The target is a DUF4180 domain-containing protein from Bdellovibrionales, and the sequence used may represent a single domain. Its binding site is a mostly helical surface with exposed hydrophobic side chains, bordered by loops and strands rich in lysine and arginine.

Target sequence: MATNIHEYNGKKIAEITGSGIIVGAVNDAMQIMMDQSYAGVRRVIFHKSNVVDDFFDLKTRLLGDLLQKAANYKIKIAFIGDFSTIDSKSLKAFITESNQGKQTFFTETVSAALTALTKP

Starting 70-residue minibinder: QNKKEDLEEALRALLEQLQEFLQQMRQGQLPDDGEPPPDDDDDDNDSPEAIVRAFKRALKALAEELAELQ

Predicted complex (target, then binder):
């Protein structure tokens, strides 16, 4: 696991990279986010390929639990990956509405995630 | 696995999570084990409300899918 710090629009953003699953449970993501937040970085990017697929299945409660905790600590999240192949109408609706807010974003590129995470 | 059962389980999970989140927001009390992280003044306008809207949108889609299976 590696952390790449971006600076965009005067904000620092931590991009988590690596091979295989880095986030297998909510606590894995929370530990990363707390470490970054303590260092003054409150925007975190995860790649969908580093997150166990169950997070993107709403009935598992994993995504909802993570986002609730992130909001409690005022941490913004972006997931980078291919979300165009999702068959779940409810997950598609969740993603569409989430992308219109300021807390959590689902994007295809690092550039789109950096823009979304720093919009006013 | 039964498609209807999967949708019903997702609906229950989202509804329960939404209710828990709304209750925590109303209480205004969160666990605090120490000094809060540094703040960023331009990023806190609608974070809790955005999550609530996303849950509600997903719940609506689930309810519509379930109605189609009736």
């Amino acid at each position: 696991m590696a952390t790449n710090i971006h600076e965009y629009n005067g904000k620092k953003i931590a991009e988590i990279t690596g091979s295989g699953i880095i986030v297998g449970a909510v606590n894995d993501a929370m530990q990363i986010m707390m470490d970054q937040s303590y260092a003054g970085v409150r925007r975190v990017i995860f790649h969908k390929s580093n997150v166990v697929d169950d997070f993107f299945d709403l009935k598992t409660r994993l995504l909802g639990d993570l986002l609730q905790k992130a909001a409690n600590y005022k941490i913004k999240i972006a997931f980078i990956g291919d979300f165009s192949t999702i068959d779940s109408k409810s997950l598609k609706a969740f993603i569409t509405e989430s992308n219109q807010g300021k807390q959590t974003f689902f994007t295809e590129t690092v550039s789109a995630a950096l823009t979304a995470l720093t919009k006013p | 696995q039964n498609k209807k059962e999967d949708l019903e389980e997702a609906l229950r999970a989202l509804l329960e999570q939404l209710q828990e989140f709304l209750q925590q927001m109303r209480q205004g009390q969160l666990p605090d084990d120490g000094e809060p992280p540094p703040d960023d003044d331009d990023d806190d306008n609608d974070s809790p409300e955005a999550i609530v809207r996303a849950f509600k949108r997903a719940l609506k889609a689930l309810a519509e899918e379930l109605a189609e299976l009736q």

All structures and binding outcomes here are computed, and none has been checked by experiment.

The binder starts with two helices joined by an acidic loop. In the first helix, Glu16 pairs with target Arg61 and Gln17 hydrogen-bonds to target Asp65. In the second, Ala54, Phe55 and Ala58 lie against target Phe94. Each round modifies the working design, the best so far, and is compared with it.

Round 1 makes Asp44Ala at a loop position with no stable target contact. Predicted binding is essentially unchanged, and the substitution is not kept. The alanine only grazes target Lys76, so it probably contributes little.

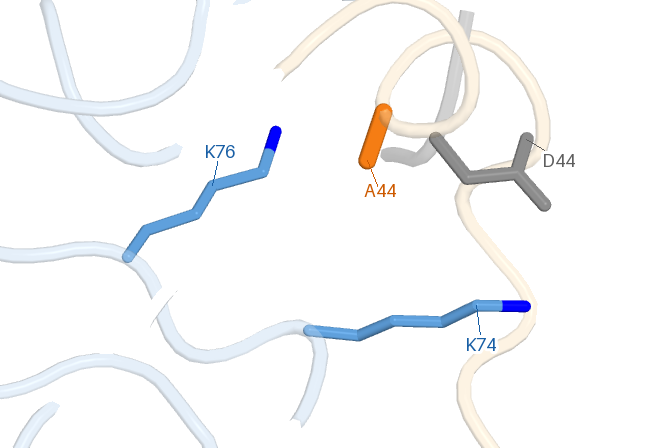
Asp44Ala near target Lys74 and Lys76, with the old side chain gray, the new one orange and target residues blue. Here and below, any dashes link polar atoms that lie close in one sampled model; the description keeps to bonds found in a majority of the models.

Round 2 combines Pro37Ala and Asp40Glu in the loop. The proline brushes target Ser37 and Arg42, while the aspartate has no consistent partner. The variant is predicted to bind about as tightly and is set aside. Neither new residue engages the target, and losses elsewhere, including the hydrogen bond from Gln17 to target Asp65, appear tolerable.

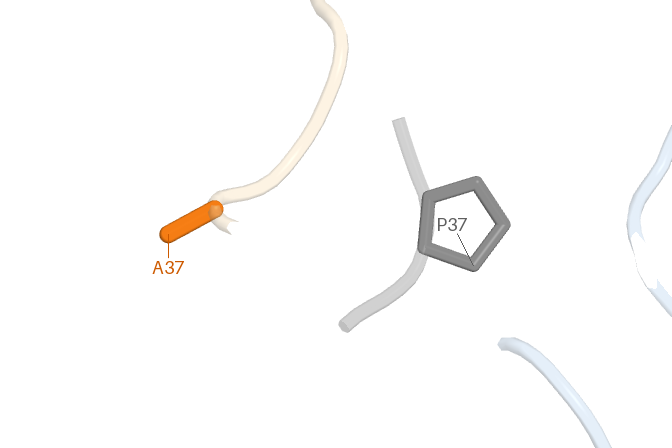
Pro37Ala, with the old binder overlaid on the new pose and no target residue close enough to draw.

In round 3, Asp46Glu lengthens a residue early in the second helix that rests against target Lys102. Predicted affinity stays level, so Asp46 remains. The glutamate loses that contact, suggesting that it matters little here.

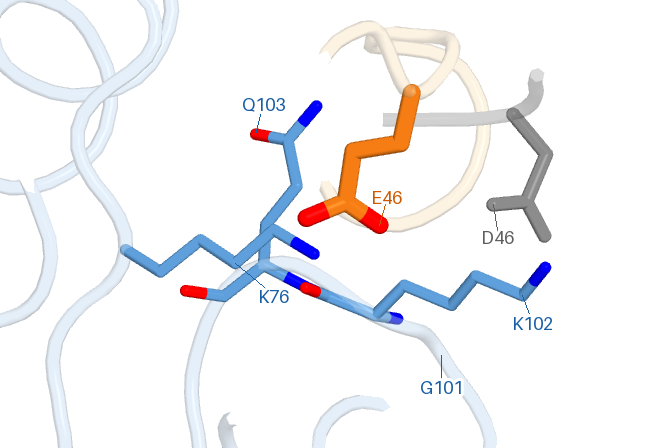
Asp46Glu near target Lys76, Lys102 and Gln103, with the old binder overlaid on the new pose.

Round 4 pairs Pro38Glu, at a loop position without a steady partner, with Glu65Trp, at a second-helix position touching target Lys89. The variant is predicted to bind far more weakly and is discarded. It cannot be placed reliably on the target, so contacts offer no explanation. A bulky ring replacing an acid beside lysine may be unfavorable, but the loop change could also be responsible.

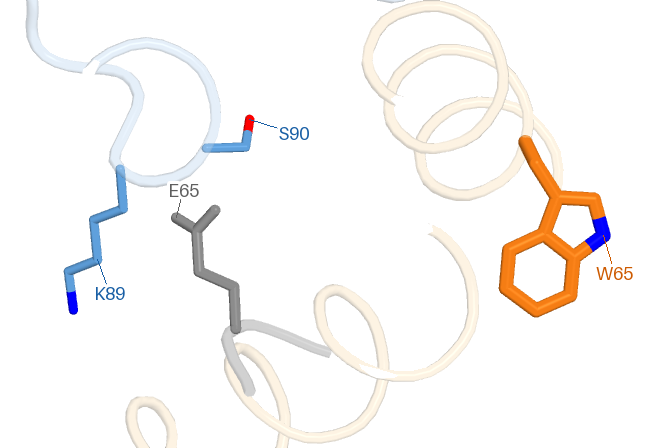
Glu65Trp near target Lys89 and Ser90, with the variant overlaid on the earlier pose.

Round 5 introduces Ala61Val where the second helix meets target Lys89 and Ser90. This variant is predicted to bind more tightly and becomes the working design. Valine keeps both neighbors, and its extra methyl groups plausibly fill the space better. Backbone hydrogen bonds also appear from Gln17 to target Gln68 and from Pro37 to target Arg42, while binder Gln24 and Glu68 lose polar contacts.

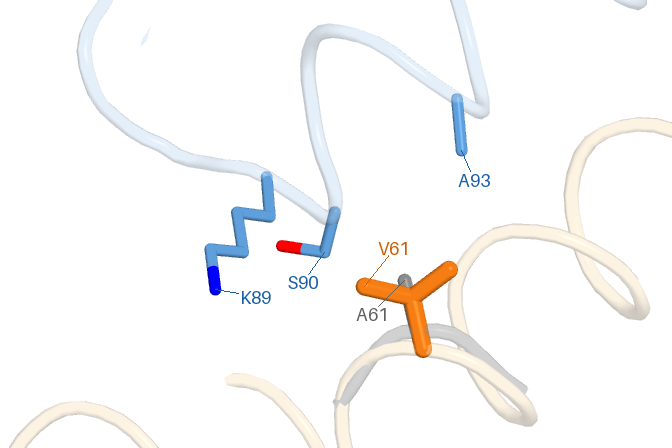
Ala61Val beside target Lys89, Ser90 and Ala93.

Round 6 tests Asp44Thr, where the loop aspartate still lacks a stable partner. Binding is predicted to be similar, and the aspartate stays. Threonine merely skims target Lys102 and, like alanine, seems to add no useful packing.

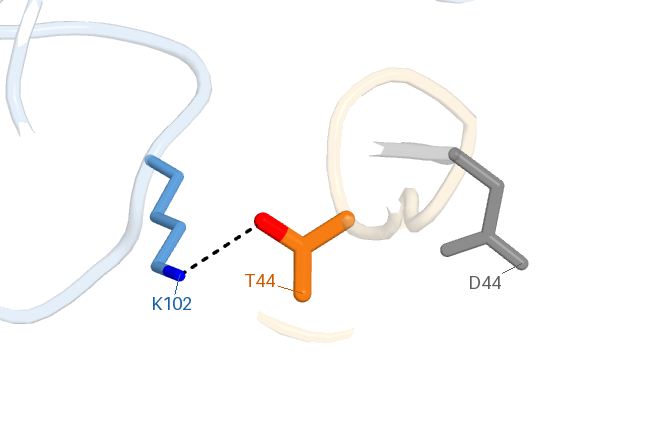
Asp44Thr near target Lys102, with the old binder overlaid on the new pose.

Round 7 makes Gly34Tyr at an unengaged loop position and Leu62Tyr where the second helix touches target Ser90. The pair is predicted to bind more weakly and is dropped. Tyr34 reaches target Met34, Ser37 and Tyr73 and forms hydrogen bonds there, while Tyr62 adds a backbone hydrogen bond to target Ser90. However, Glu65 leaves target Lys89 and Gln17 loses its bond to target Gln68. The rings may gain contacts at the expense of the existing fit, though neither can be blamed alone.

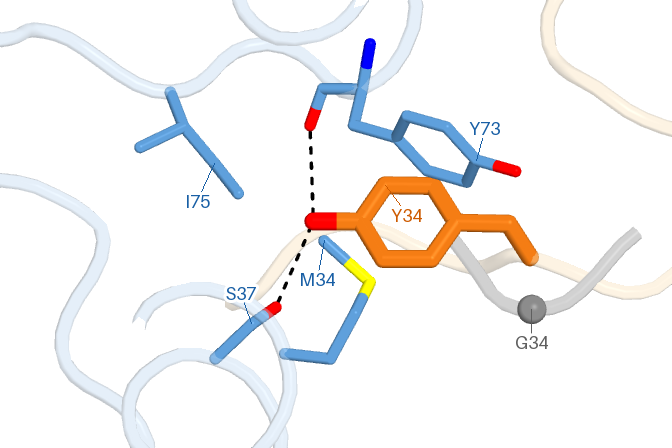
Gly34Tyr near target Met34, Ser37 and Tyr73, with the old binder overlaid on the new pose.

In round 8, Asn45Gln extends a residue at the start of the second helix that lies against target Lys74. No clear change in binding is predicted, and Asn45 is retained. Glutamine makes only glancing contact with that lysine, so close packing here appears dispensable.

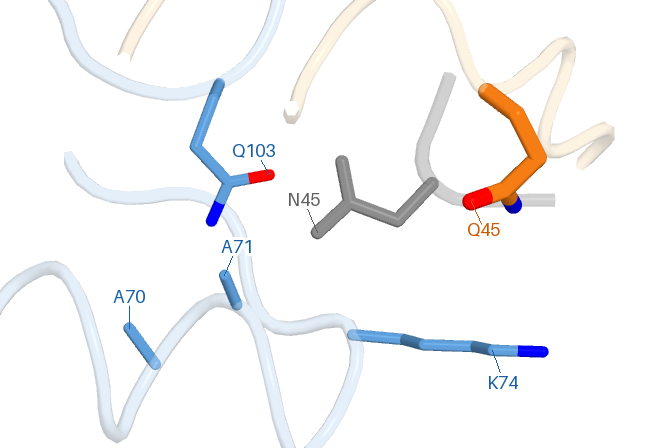
Asn45Gln near target Ala70, Ala71, Lys74 and Gln103.

Round 9 combines Ser47Leu and Ile51Val, a turn apart in the second helix, where both original residues touch target Gln103. Tighter binding is predicted, and both substitutions enter the working design. Leu47 contacts target Ala71, Lys74, Lys76, Lys102 and Gln103, while Val51 meets target Leu67 and Gln103. Leucine probably suits this charged patch because lysine side chains have long hydrocarbon stems, although its effect is not separated from that of the valine.

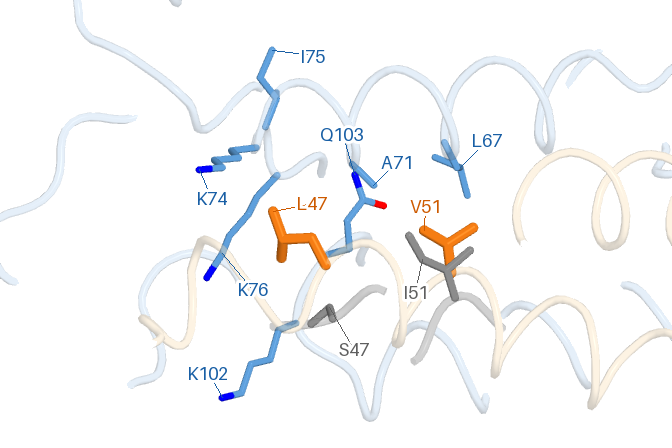
Ser47Leu and Ile51Val among target Leu67, Ala71, Lys74, Lys76, Lys102 and Gln103.

Round 10 makes Val61Leu, replacing a valine that now touches target Lys89, Ser90 and Ala93. The variant is predicted to bind more weakly, so valine stays. Leucine keeps target Ser90 and Ala93 but loses Lys89. Its shape may fit this surface less well, and a new salt bridge from Asp43 to target Lys102 apparently does not compensate.

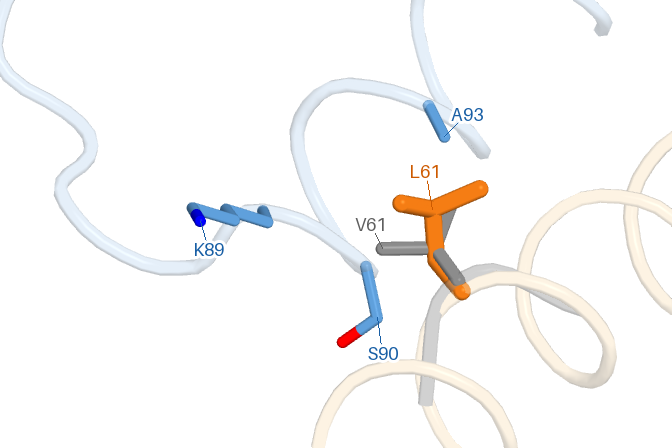
Val61Leu beside target Lys89, Ser90 and Ala93.

Round 11 tests Pro38Ala, where the loop proline makes no lasting contact. Predicted binding holds steady, and the substitution is not adopted. Alanine is equally unengaged, which suggests that losing this proline does not by itself explain round 4.

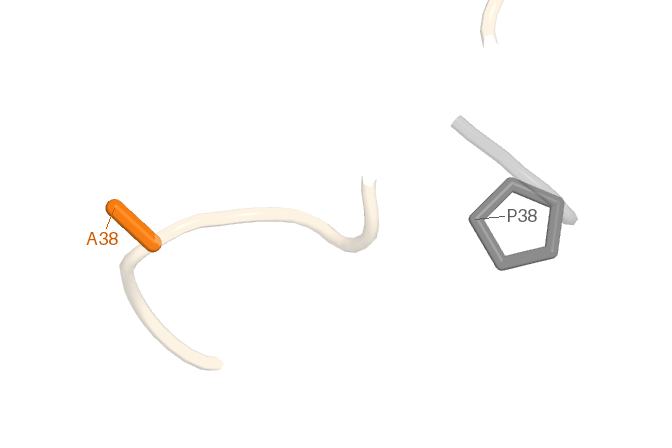
Pro38Ala, with the old binder overlaid on the new pose and no target residue close enough to draw.

In round 12, Phe21Tyr adds a hydroxyl to a first-helix ring resting on target Gln68. The variant is predicted to bind comparably, and Phe21 remains. Tyrosine keeps that contact and hydrogen-bonds to target Asn72, but the bond may only replace those both groups would make with water.

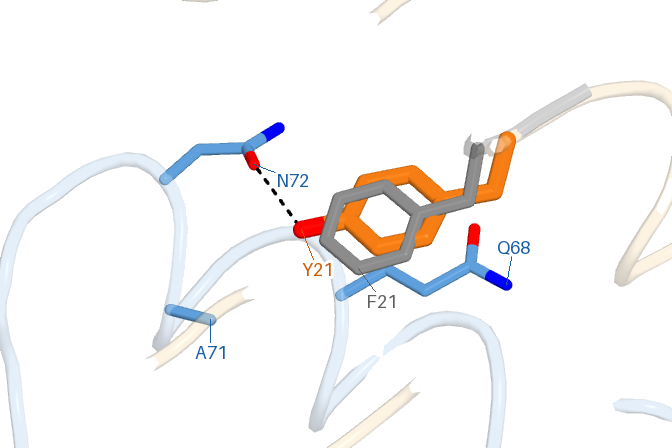
Phe21Tyr near target Gln68, Ala71 and Asn72.

Round 13 introduces Pro48Arg early in the second helix, where proline touches target Ala71. The result is predicted to bind more tightly and is carried forward. Arginine touches the same residue and forms no salt bridge with the target, so contacts do not explain the gain. Removing proline's backbone constraint may let the helix settle more favorably.

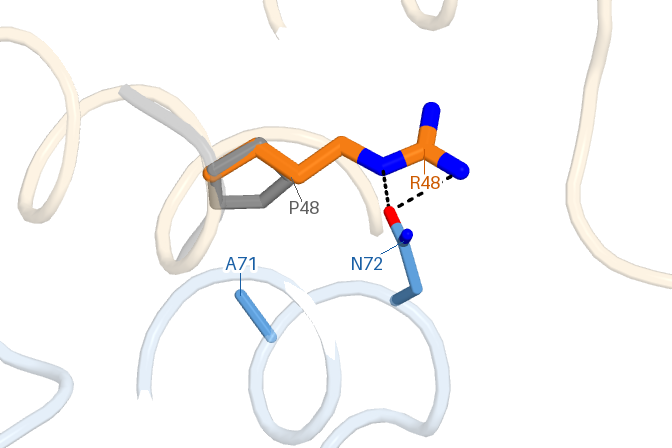
Pro48Arg near target Ala71 and Asn72.

Round 14 pairs Ala13Lys, at a first-helix position against target Lys59 and Arg61, with Leu30Gln, at a loop position grazing target Asn72. Predicted affinity is about the same, and neither is kept. Lys13 retains the alanine's neighbors, while Gln30 has no stable partner. A salt bridge gained between Glu20 and target Arg61 may offset losses elsewhere, including one between Asp44 and target Lys74.

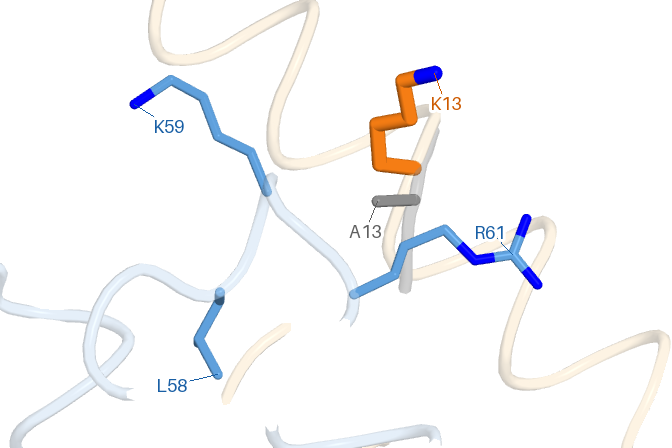
Ala13Lys near target Leu58, Lys59 and Arg61.

Round 15 combines Glu9Lys, where the first helix touches target Lys59, with Val61Gln, beside target Lys89, Ser90 and Ala93. The variant is predicted to bind much as before, leaving the working design unchanged. Both new residues preserve these contacts. Unlike leucine, glutamine still touches target Lys89, so fit may matter more than size or hydrophobicity at binder position 61, although the paired substitutions could mask each other.

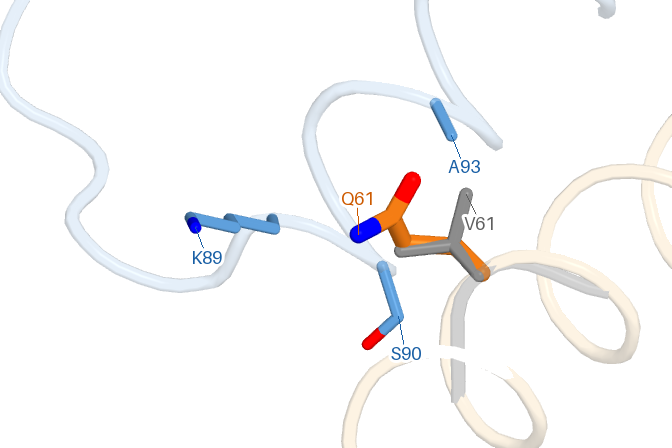
Val61Gln beside target Lys89, Ser90 and Ala93.

Round 16 makes Phe21His and Asp40Gln. The phenylalanine lies against target Gln68, and the loop aspartate now forms a salt bridge with target Lys76. Little difference in binding is predicted, and both are set aside. Histidine preserves the ring's contact while glutamine loses the salt bridge, suggesting that this charge pair is not essential.

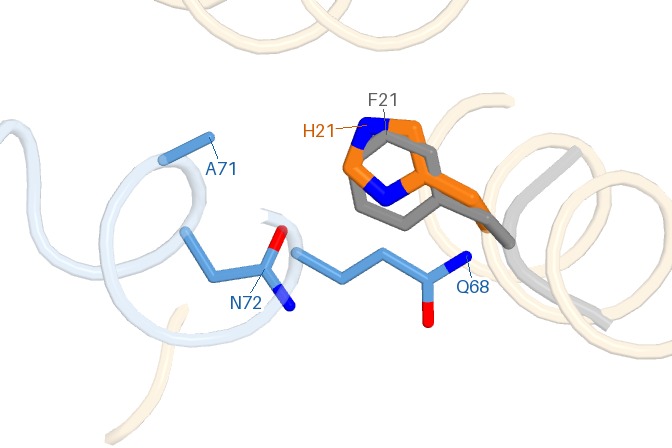
Phe21His near target Gln68, Ala71 and Asn72.

The best design overall comes from round 13 and carries Ser47Leu, Pro48Arg, Ile51Val and Ala61Val. It is predicted to bind far more tightly than the starting design, with a confidently modelled interface.

Final sequence: QNKKEDLEEALRALLEQLQEFLQQMRQGQLPDDGEPPPDDDDDDNDLREAVVRAFKRALKVLAEELAELQ

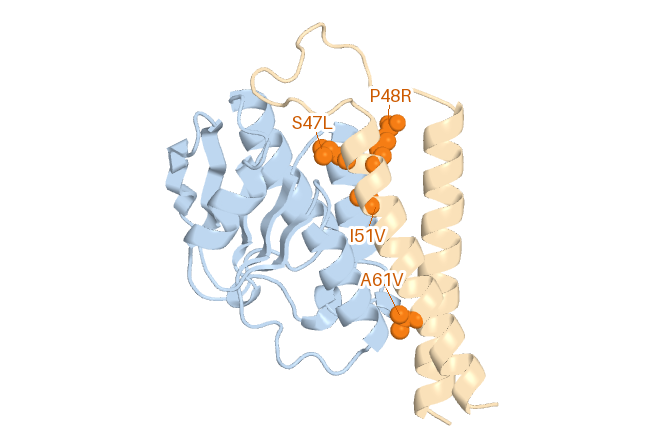
The final complex, with the target pale blue, the binder pale orange and side chains that differ from the start as orange spheres.

The predictions favor a binder whose second helix presents a closely fitted, mostly nonpolar face. Leucine at position 47 together with valine at 51 suits the patch around target Leu67, Ala71, Gln103 and the nearby lysines. Arginine is favored over proline at binder position 48. At 61, valine is favored over alanine and leucine against target Lys89, Ser90 and Ala93, with glutamine tolerated in the one pairing tested.

Other modelled contacts come from positions that are never varied, so their requirements are inferred from structure alone. Binder Ala54, Phe55 and Ala58 cover target Phe94 with small and aromatic side chains, Arg57 pairs with target Glu97, and Glu16 and Gln17 provide polar partners around target Arg61 and Asp65.

The acidic loop complements the target's basic edge, but most substitutions there leave predicted binding unchanged, as do the alternative rings at binder position 21. The predictions argue against leucine at binder position 61 and against the combinations Gly34Tyr with Leu62Tyr and, especially, Pro38Glu with Glu65Trp, both of which put a large aromatic residue near target Lys89 and Ser90.